The target is a Sigma-70-like protein from Actinomycetes, possibly a single domain of it.

Target sequence: MDREHLIDRLPEGLATALRLDDAGQDHEVIATALGIPIESVPVLLEVANGKLTRLAAGDDAALVNEDCNDNTTGAR

Starting binder sequence: MSPAILAAVDLLEGVGRGRLKAVFDPRLVRFLLSAFEEFERMPPPSPEERRAYRRARRVVERWRPILERKLRELQ

Here is the predicted structure of the unmutated complex.
């Protein structure tokens, strides 16, 4: 699944932030577009990237509750 | 389709549907209008891109006059 489709699965604010960042807009522009403080933009992008990574991994590797205990790595 | 066009479409659809509350300062408006110019210079879309292209075209047609007016008001 490509990045654009994964971004579509994010909450709208996170998706828009990532797309503006991908377009090369600085954090001031992102903050203005979303109506948030500029200090929040780095954290917002970090959260968005983390969710995107989990969505990509979850589609391929999420095996719920069979081998995914606290003291074991999830099966593939 | 370029990241600039995708960002503009996503933002403006969210604003138009009341899901996002953007502050349209001159820098943001100039970015959006630049993305519209890039869209208008695009070659014809491939079959896989046709739906996304039509979506973008509707956004451009709706928002260009609005953004041009906003830019004049902000200058």
């Amino acid at each position: 699944m490509d990045r654009e489709h994964l971004i579509d699965r994010l909450p709208e604010g996170l998706a828009t932030a990532l797309r503006l960042d991908d377009a090369g807009q600085d954090h001031e522009v992102i903050a203005t577009a979303l109506g948030i403080p500029i200090e929040s933009v780095p954290v917002l992008l970090e959260v968005a990237n983390g969710k995107l990574t989990r969505l990509a991994a979850g589609d391929d590797a999420a095996l719920v509750n069979e081998d995914c205990n606290d003291n074991t790595t999830g099966a593939r | 389709m370029s990241p600039a066009i995708l960002a503009a479409v996503d933002l403006l659809e969210g604003v138009g549907r009341g899901r996002l509350k953007a502050v349209f300062d001159p820098r943001l408006v100039r970015f959006l209008l630049s993305a519209f110019e890039e869209f208008e210079r695009m070659p014809p879309p491939s079959p896989e891109e046709r739906r996304a292209y039509r979506r973008a075209r509707r956004v451009v047609e709706r928002w260009r006059p609005i953004l041009e007016r906003k830019l004049r008001e902000l200058q």

All structures and effects on binding here are computed estimates, untested by experiment.

## Round 1: V23A

Binder loop residue V23 rests against target T32, and their backbones share a hydrogen bond. Is V23A tolerated without loss of predicted affinity?

Result: Yes, predicted affinity is about unchanged, and the starting sequence remains the working design. Alanine gives up the packing but keeps the hydrogen bond, which suggests that the backbone matters more here than the side chain.

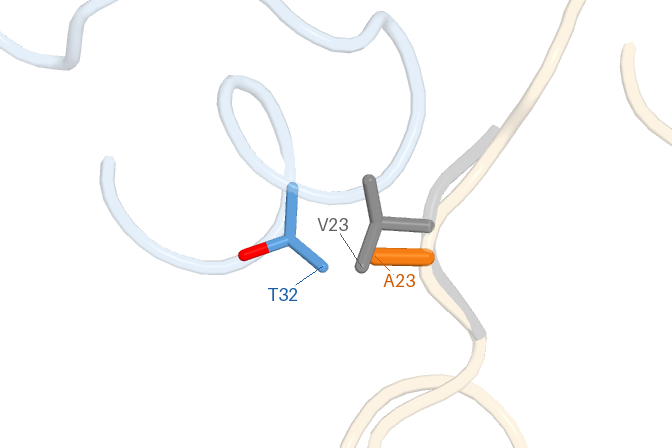
V23A beside target T32, with the old side chain in gray, the new one in orange and the target in blue. The close-ups each come from a single predicted structure, whose polar contacts are dashed; only those that persist from model to model count as bonds in the text.

## Round 2: A4F/D10Y/A22T

In the binder's first helix, A4 grazes target A23 and D10 forms a salt bridge with target R19, while loop residue A22 meets target A33. What is the expected effect of A4F/D10Y/A22T?

Result: It is expected to diminish binding greatly and is dropped. The complex cannot be modeled reliably, so the new contacts are unknown. Two added aromatic rings may crowd the helix face, but no single replacement can be blamed.

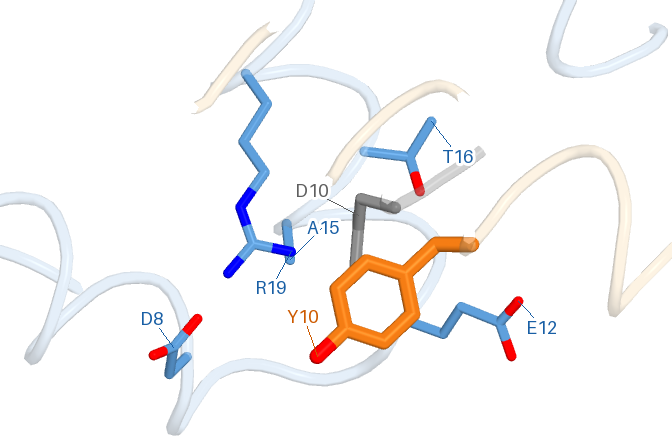
D10Y among target D8, E12, A15, T16 and R19.

## Round 3: M1H/A22Q/F31E

Binder M1 brushes target E4, binder A22 meets target A33, and F31, in the binder's second helix, lies against target L20, A23 and Q25. Does binding survive M1H/A22Q/F31E intact?

Result: No, it is predicted to weaken sharply, and the working design stands. No dependable structure emerges. A charge on the partly nonpolar patch that phenylalanine covered is one plausible cost.

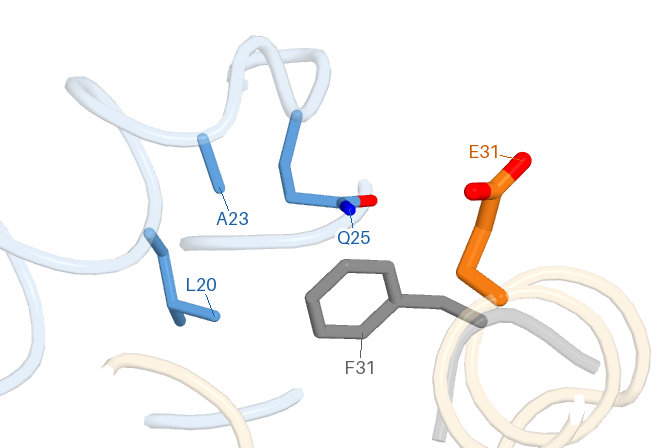
F31E facing target L20, A23 and Q25.

## Round 4: D25L

Binder loop residue D25 leans on target T32. Would the D25L variant bind more weakly than the working design, or more strongly?

Result: Probably neither; the predictions are roughly equal, and aspartate stays. Leucine also meets target T32, while binder V23 stops packing there, so the extra nonpolar surface seems to bring no net benefit.

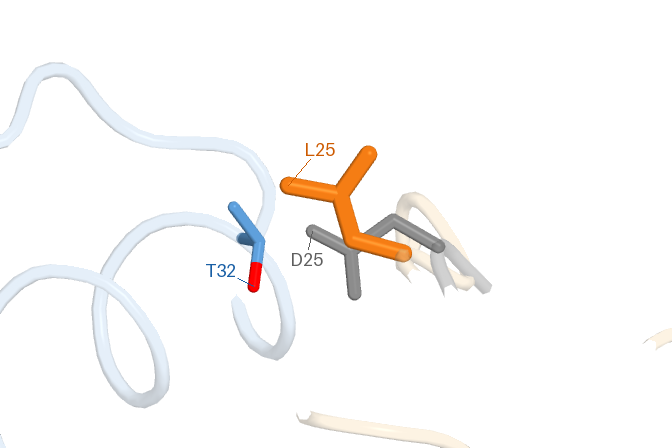
D25L next to target T32.

## Round 5: P3W

P3, early in the binder's first helix, sits against target D22 and A23. Is P3W a gain, a loss or neutral for binding?

Result: A predicted loss, so proline stays. The binder's placement becomes uncertain, perhaps because tryptophan is too large for a site that holds a compact ring.

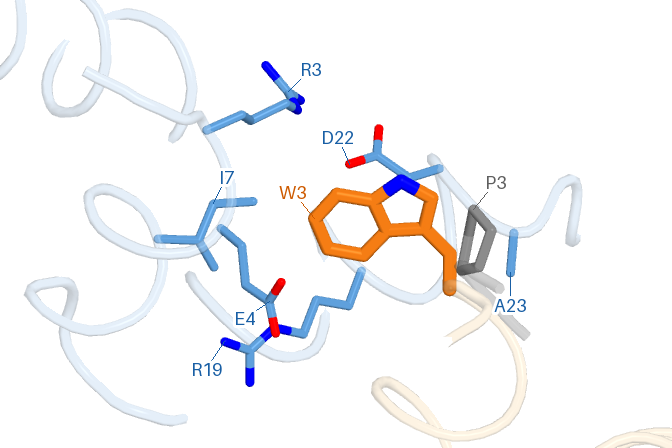
P3W with nearby target residues, including R19, D22 and A23.

## Round 6: L20I/A22P/R51Y

In the binder's loop, L20 contacts target E12 and L34, and A22 contacts target A33. R51, in its third helix, has no lasting target partner. Is L20I/A22P/R51Y tolerated without loss of affinity?

Result: Yes, predicted affinity even improves, and all three enter the working design. Isoleucine only skims target A33 and L34, proline keeps the contact with target A33, and tyrosine finds no steady partner. These contacts do not explain the gain, though proline may stiffen the loop in a useful shape.

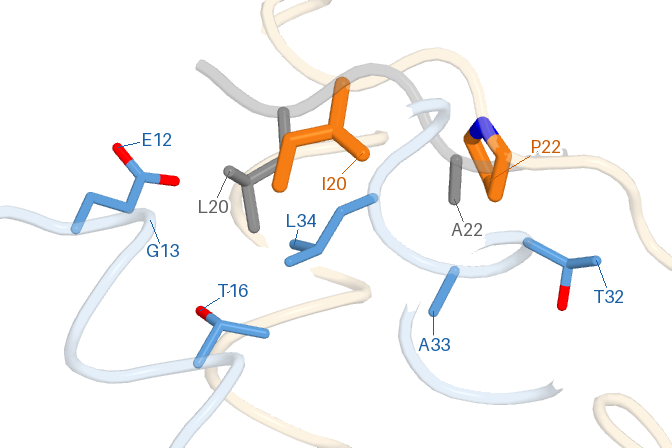
L20I and A22P near target E12, T16, T32, A33 and L34.

## Round 7: L6F/D25S/F31I

Binder L6, in the first helix, lies against target E4 and R19. Binder D25 now just reaches target T32, and binder F31 covers target L20, A23 and Q25. How is L6F/D25S/F31I expected to affect binding?

Result: It is expected to diminish binding and is set aside. The new phenylalanine retains only target E4, serine stays marginal, and isoleucine meets target Q25 and V29. Binder D10 gains a hydrogen bond to target T16 and binder L28 reaches target T32, apparently too little to offset the altered packing.

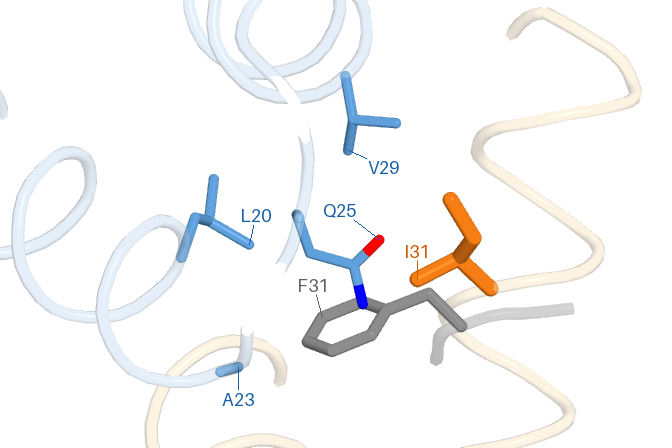
F31I among target L20, A23, Q25 and V29.

## Round 8: M1R/L6A/P22Y

Binder M1 grazes target E4, binder L6 contacts target E4 and R19, and binder P22 rests on target A33. Does binding survive M1R/L6A/P22Y intact?

Result: No, modeled binding weakens greatly, and the variant is discarded. Its bound arrangement is unresolved. Losing leucine's packing or proline's rigidity could each contribute.

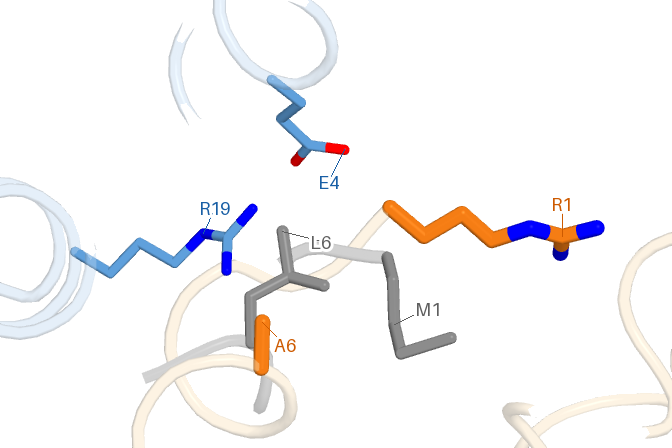
L6A and M1R beside target E4 and R19.

## Round 9: A52F

A52, in the binder's third helix, makes no consistent contact with the target. Would the A52F variant bind more weakly than the working design, or more strongly?

Result: More strongly, by prediction, and A52F is carried forward. The ring reaches target E4 and H5, probably spanning a gap that alanine leaves open. Elsewhere, binder D10 and I20 settle against target T16, and binder R19 against target E12.

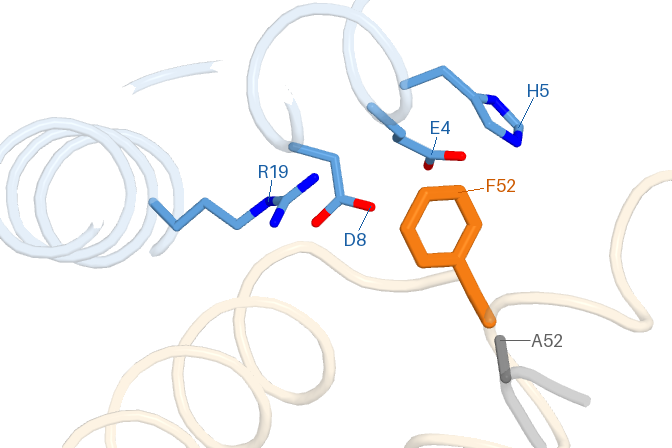
A52F facing target E4, H5, D8 and R19.

## Round 10: G14R

G14, in the binder's first helix, has only faint contact with target E12. Is G14R a gain, a loss or neutral?

Result: A loss in computed binding, so glycine stays. Arginine forms a salt bridge with target E12 and a hydrogen bond to target T16, but comes near the positive target R19. Binder D10 and L11 also lose their packing against target T16. Repulsion and displaced neighbors may outweigh the new bonds.

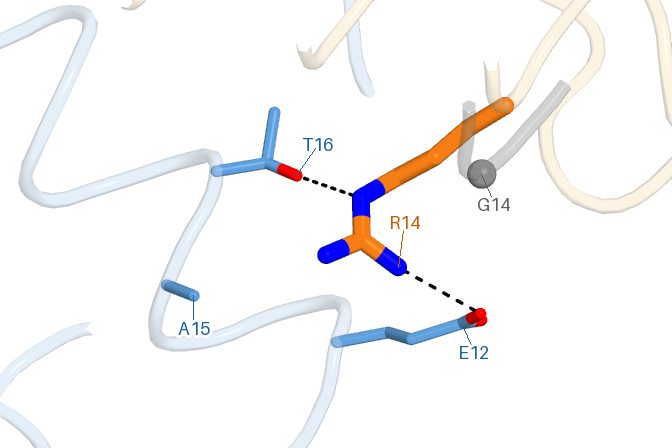
G14R near target E12, A15 and T16.

## Round 11: P3E/R19D/F52Y

Binder P3 contacts target D22 and A23, binder loop residue R19 contacts target E12, and binder F52 contacts target E4 and H5. Is P3E/R19D/F52Y tolerated without loss of affinity?

Result: No, much predicted affinity is lost, and none is kept. Glutamate preserves proline's contacts but puts a negative charge beside target D22, and aspartate hardly reaches target E12. Tyrosine trades the ring's packing for a hydrogen bond to target D8, and binder D10 slips off target T16. Acids facing acids are a likely cause.

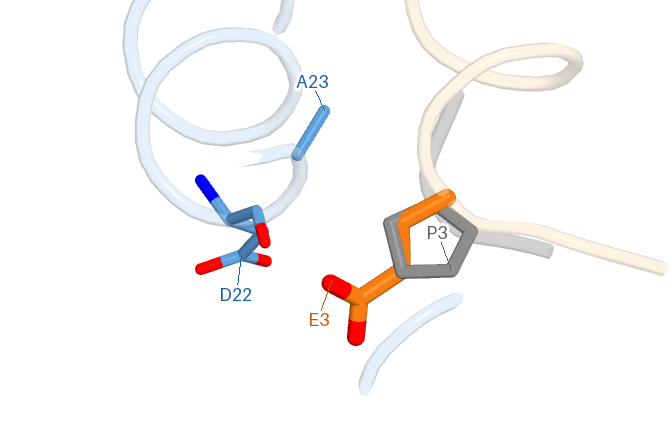
P3E beside target D22 and A23.

## Round 12: P3A/V23E/F52Y

Binder P3 rests on target D22 and A23, binder V23 on target T32, and binder F52 on target E4 and H5. What is the expected effect of P3A/V23E/F52Y?

Result: Essentially none is expected, and the working design stands. Alanine retains proline's contacts, and glutamate keeps just the backbone bond to target T32. Tyrosine lies against target H5 and D8, hydrogen bonding to that D8 and the backbone of target E4. This suggests that tyrosine is not the main problem in round 11.

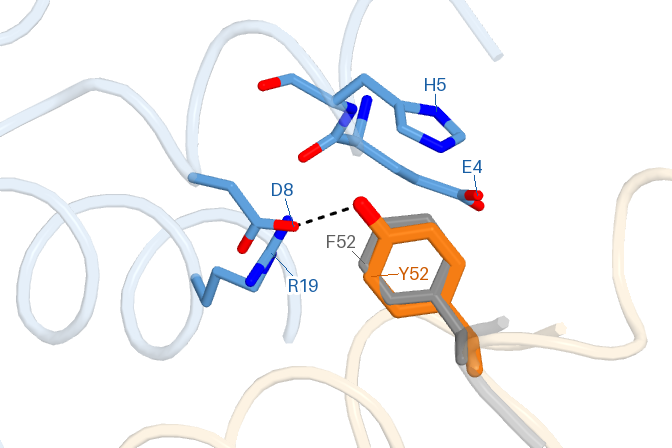
F52Y among target E4, H5, D8 and R19.

## Round 13: E13D

E13, in the binder's first helix, lightly brushes target E12. Does binding survive E13D intact?

Result: No, it weakens in the prediction, and glutamate stays. Aspartate has no steady target contact, and binder D10 loses its packing against target T16. Aspartate generally suits helices less well, which may unsettle this stretch.

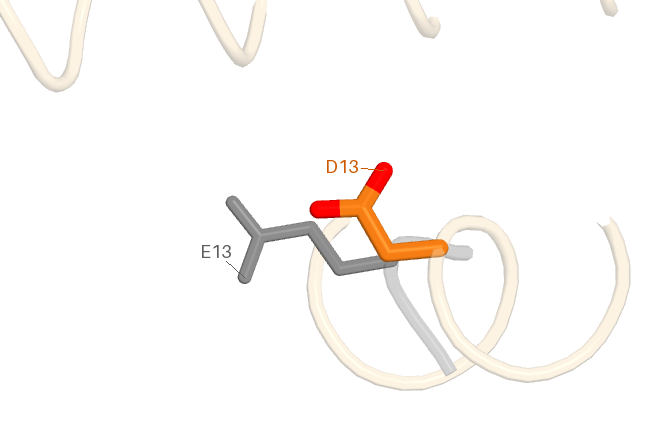
E13D, with no target residue close enough to be drawn.

## Round 14: A7V/Y51K/F52Y

Binder A7, in the first helix, nestles against target R19 and L20. Binder Y51 grazes target D8, and binder F52 meets target E4 and H5. Would A7V/Y51K/F52Y make binding weaker or stronger?

Result: Far weaker, the prediction says, and the variant is dropped. No trustworthy complex is obtained. Since F52Y is tolerated in round 12, suspicion falls on the other two, especially a branched valine in alanine's tight space.

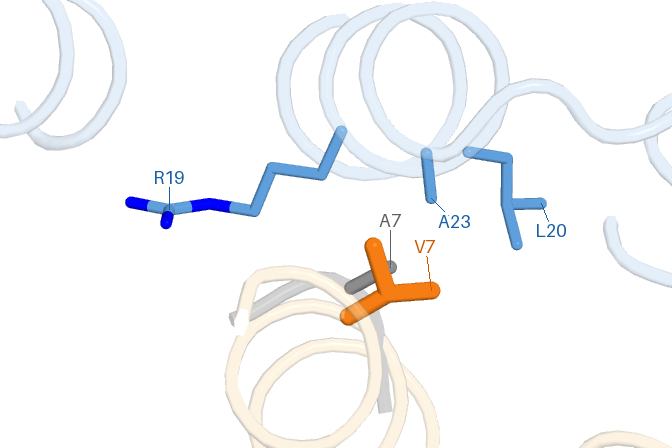
A7V against target R19, L20 and A23.

## Round 15: G14N

Binder G14 lies at the edge of contact with target E12. Is G14N a gain, a loss or neutral?

Result: A predicted loss, and it is not adopted. Asparagine only skims target E12 and T16, while binder L28 gains contact with target V29. The contacts offer little explanation, but with arginine also losing, this position may have little room for a side chain.

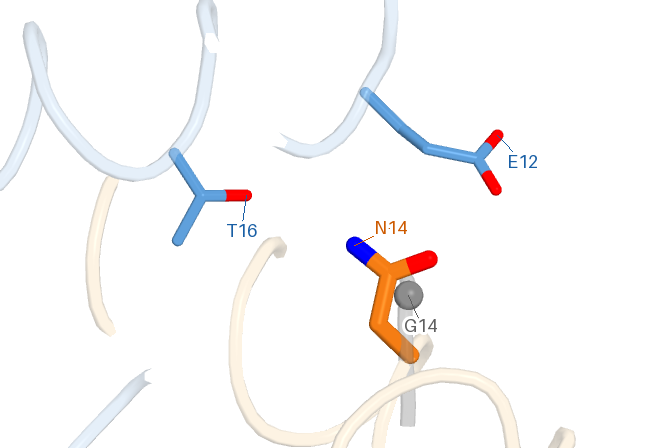
G14N near target E12 and T16.

## Round 16: M1I/L11Q/E13Y

Binder M1 and E13 brush target E4 and E12, respectively, while binder L11, in the first helix, spans target T16 and A33. Is M1I/L11Q/E13Y tolerated without loss of affinity?

Result: No, computed affinity falls steeply, and the working design is unchanged. The model is too uncertain to show contacts. Putting polar glutamine in leucine's nonpolar seat is a plausible cause, though it is not tested alone.

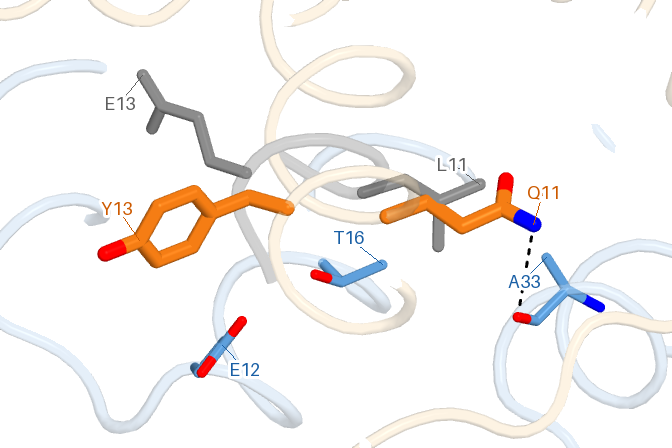
L11Q and E13Y with target E12, T16 and A33.

## Round 17: D10T/V23A/E61A

Binder D10 touches target T16 and forms a salt bridge with target R19, but sits near the negative target D8. Binder V23 meets target T32, and binder E61, in the third helix, has no steady target contact. How is D10T/V23A/E61A expected to affect binding?

Result: It is expected to enhance binding greatly, and all three join the working design. Threonine fits against target A15, T16 and R19, hydrogen bonding to the last. Binder A23 keeps the backbone bond, and binder A61 stays out of contact. Binder I20 shifts from target T16 to E12, and binder F52 adds target D8.

V23A alone is neutral in round 1, so threonine's packing and the relief of charge repulsion are likely contributors. E61A may also help by making the binder less negative toward an acidic target.

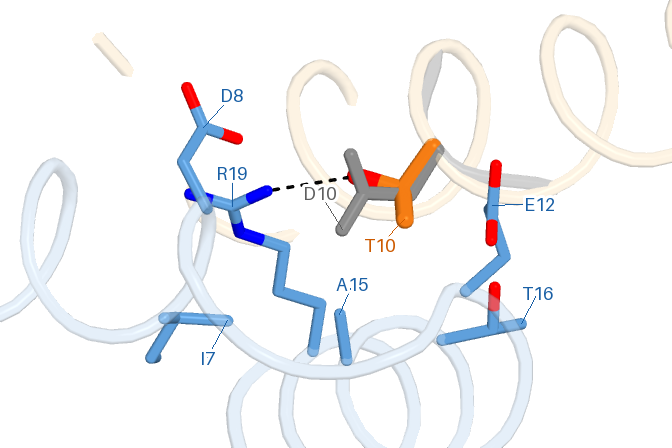
D10T among target D8, E12, A15, T16 and R19.

## Round 18: F31L

Binder F31 lies across target L20, A23 and Q25. Does binding survive F31L intact?

Result: Yes, predicted binding improves, and leucine is kept. It contacts only target Q25, while binder R27 gains packing against target V29. The smaller nonpolar side chain may let the second helix settle better, though the contacts alone do not establish why.

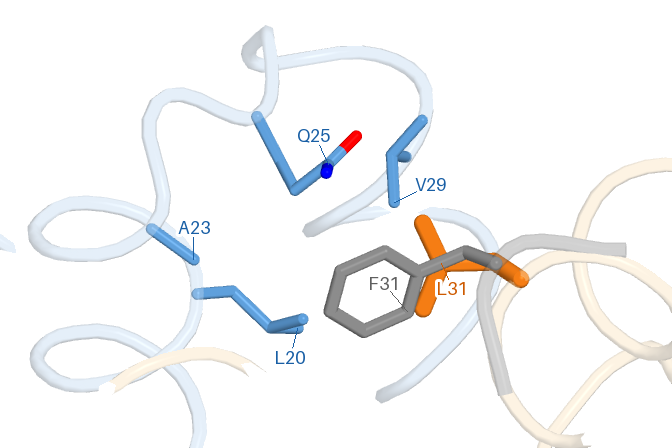
F31L beside target L20, A23, Q25 and V29.

## Which design comes out best?

The working design after round 18 does, with far better predicted binding than the start. It carries D10T/L20I/A22P/V23A/F31L/R51Y/A52F/E61A, and its interface is modeled with confidence.

Final binder sequence: MSPAILAAVTLLEGVGRGRIKPAFDPRLVRLLLSAFEEFERMPPPSPEERYFYRRARRVVARWRPILERKLRELQ

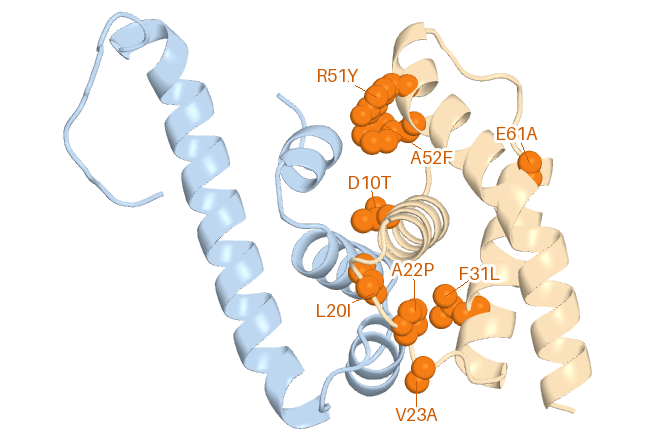
The final complex, with the target in pale blue, the binder in pale orange and side chains that differ from the start as orange spheres.

## What does this target want from a binder?

The predictions favor a close-fitting first helix, with compact residues at binder positions 3 and 7, leucines at 6 and 11, and glutamate and glycine retained at 13 and 14. At position 10 they appear to prefer a neutral threonine that hydrogen bonds to target R19 without repelling target D8.

In the binder's loop, the favored design has I20 and P22 against target L34 and A33, respectively. Position 23 holds target T32 through its backbone and accepts different side chains. In the second helix, binder R27 pairs with target D26 and E28, and leucines at 28 and 31 supply packing. An aromatic ring at binder position 52 extends the interface to target E4, H5 and D8. In the final model, binder R17 and R19 also form salt bridges with target E12, and binder R55 with target D8.

The predictions disfavor bulk at binder positions 3 and 14, even when arginine at 14 adds a salt bridge. Less certainly, because the evidence comes from combined replacements, they argue against placing new acids opposite target E12 or D22, enlarging binder A7, and putting polar side chains at binder positions 11 and 31.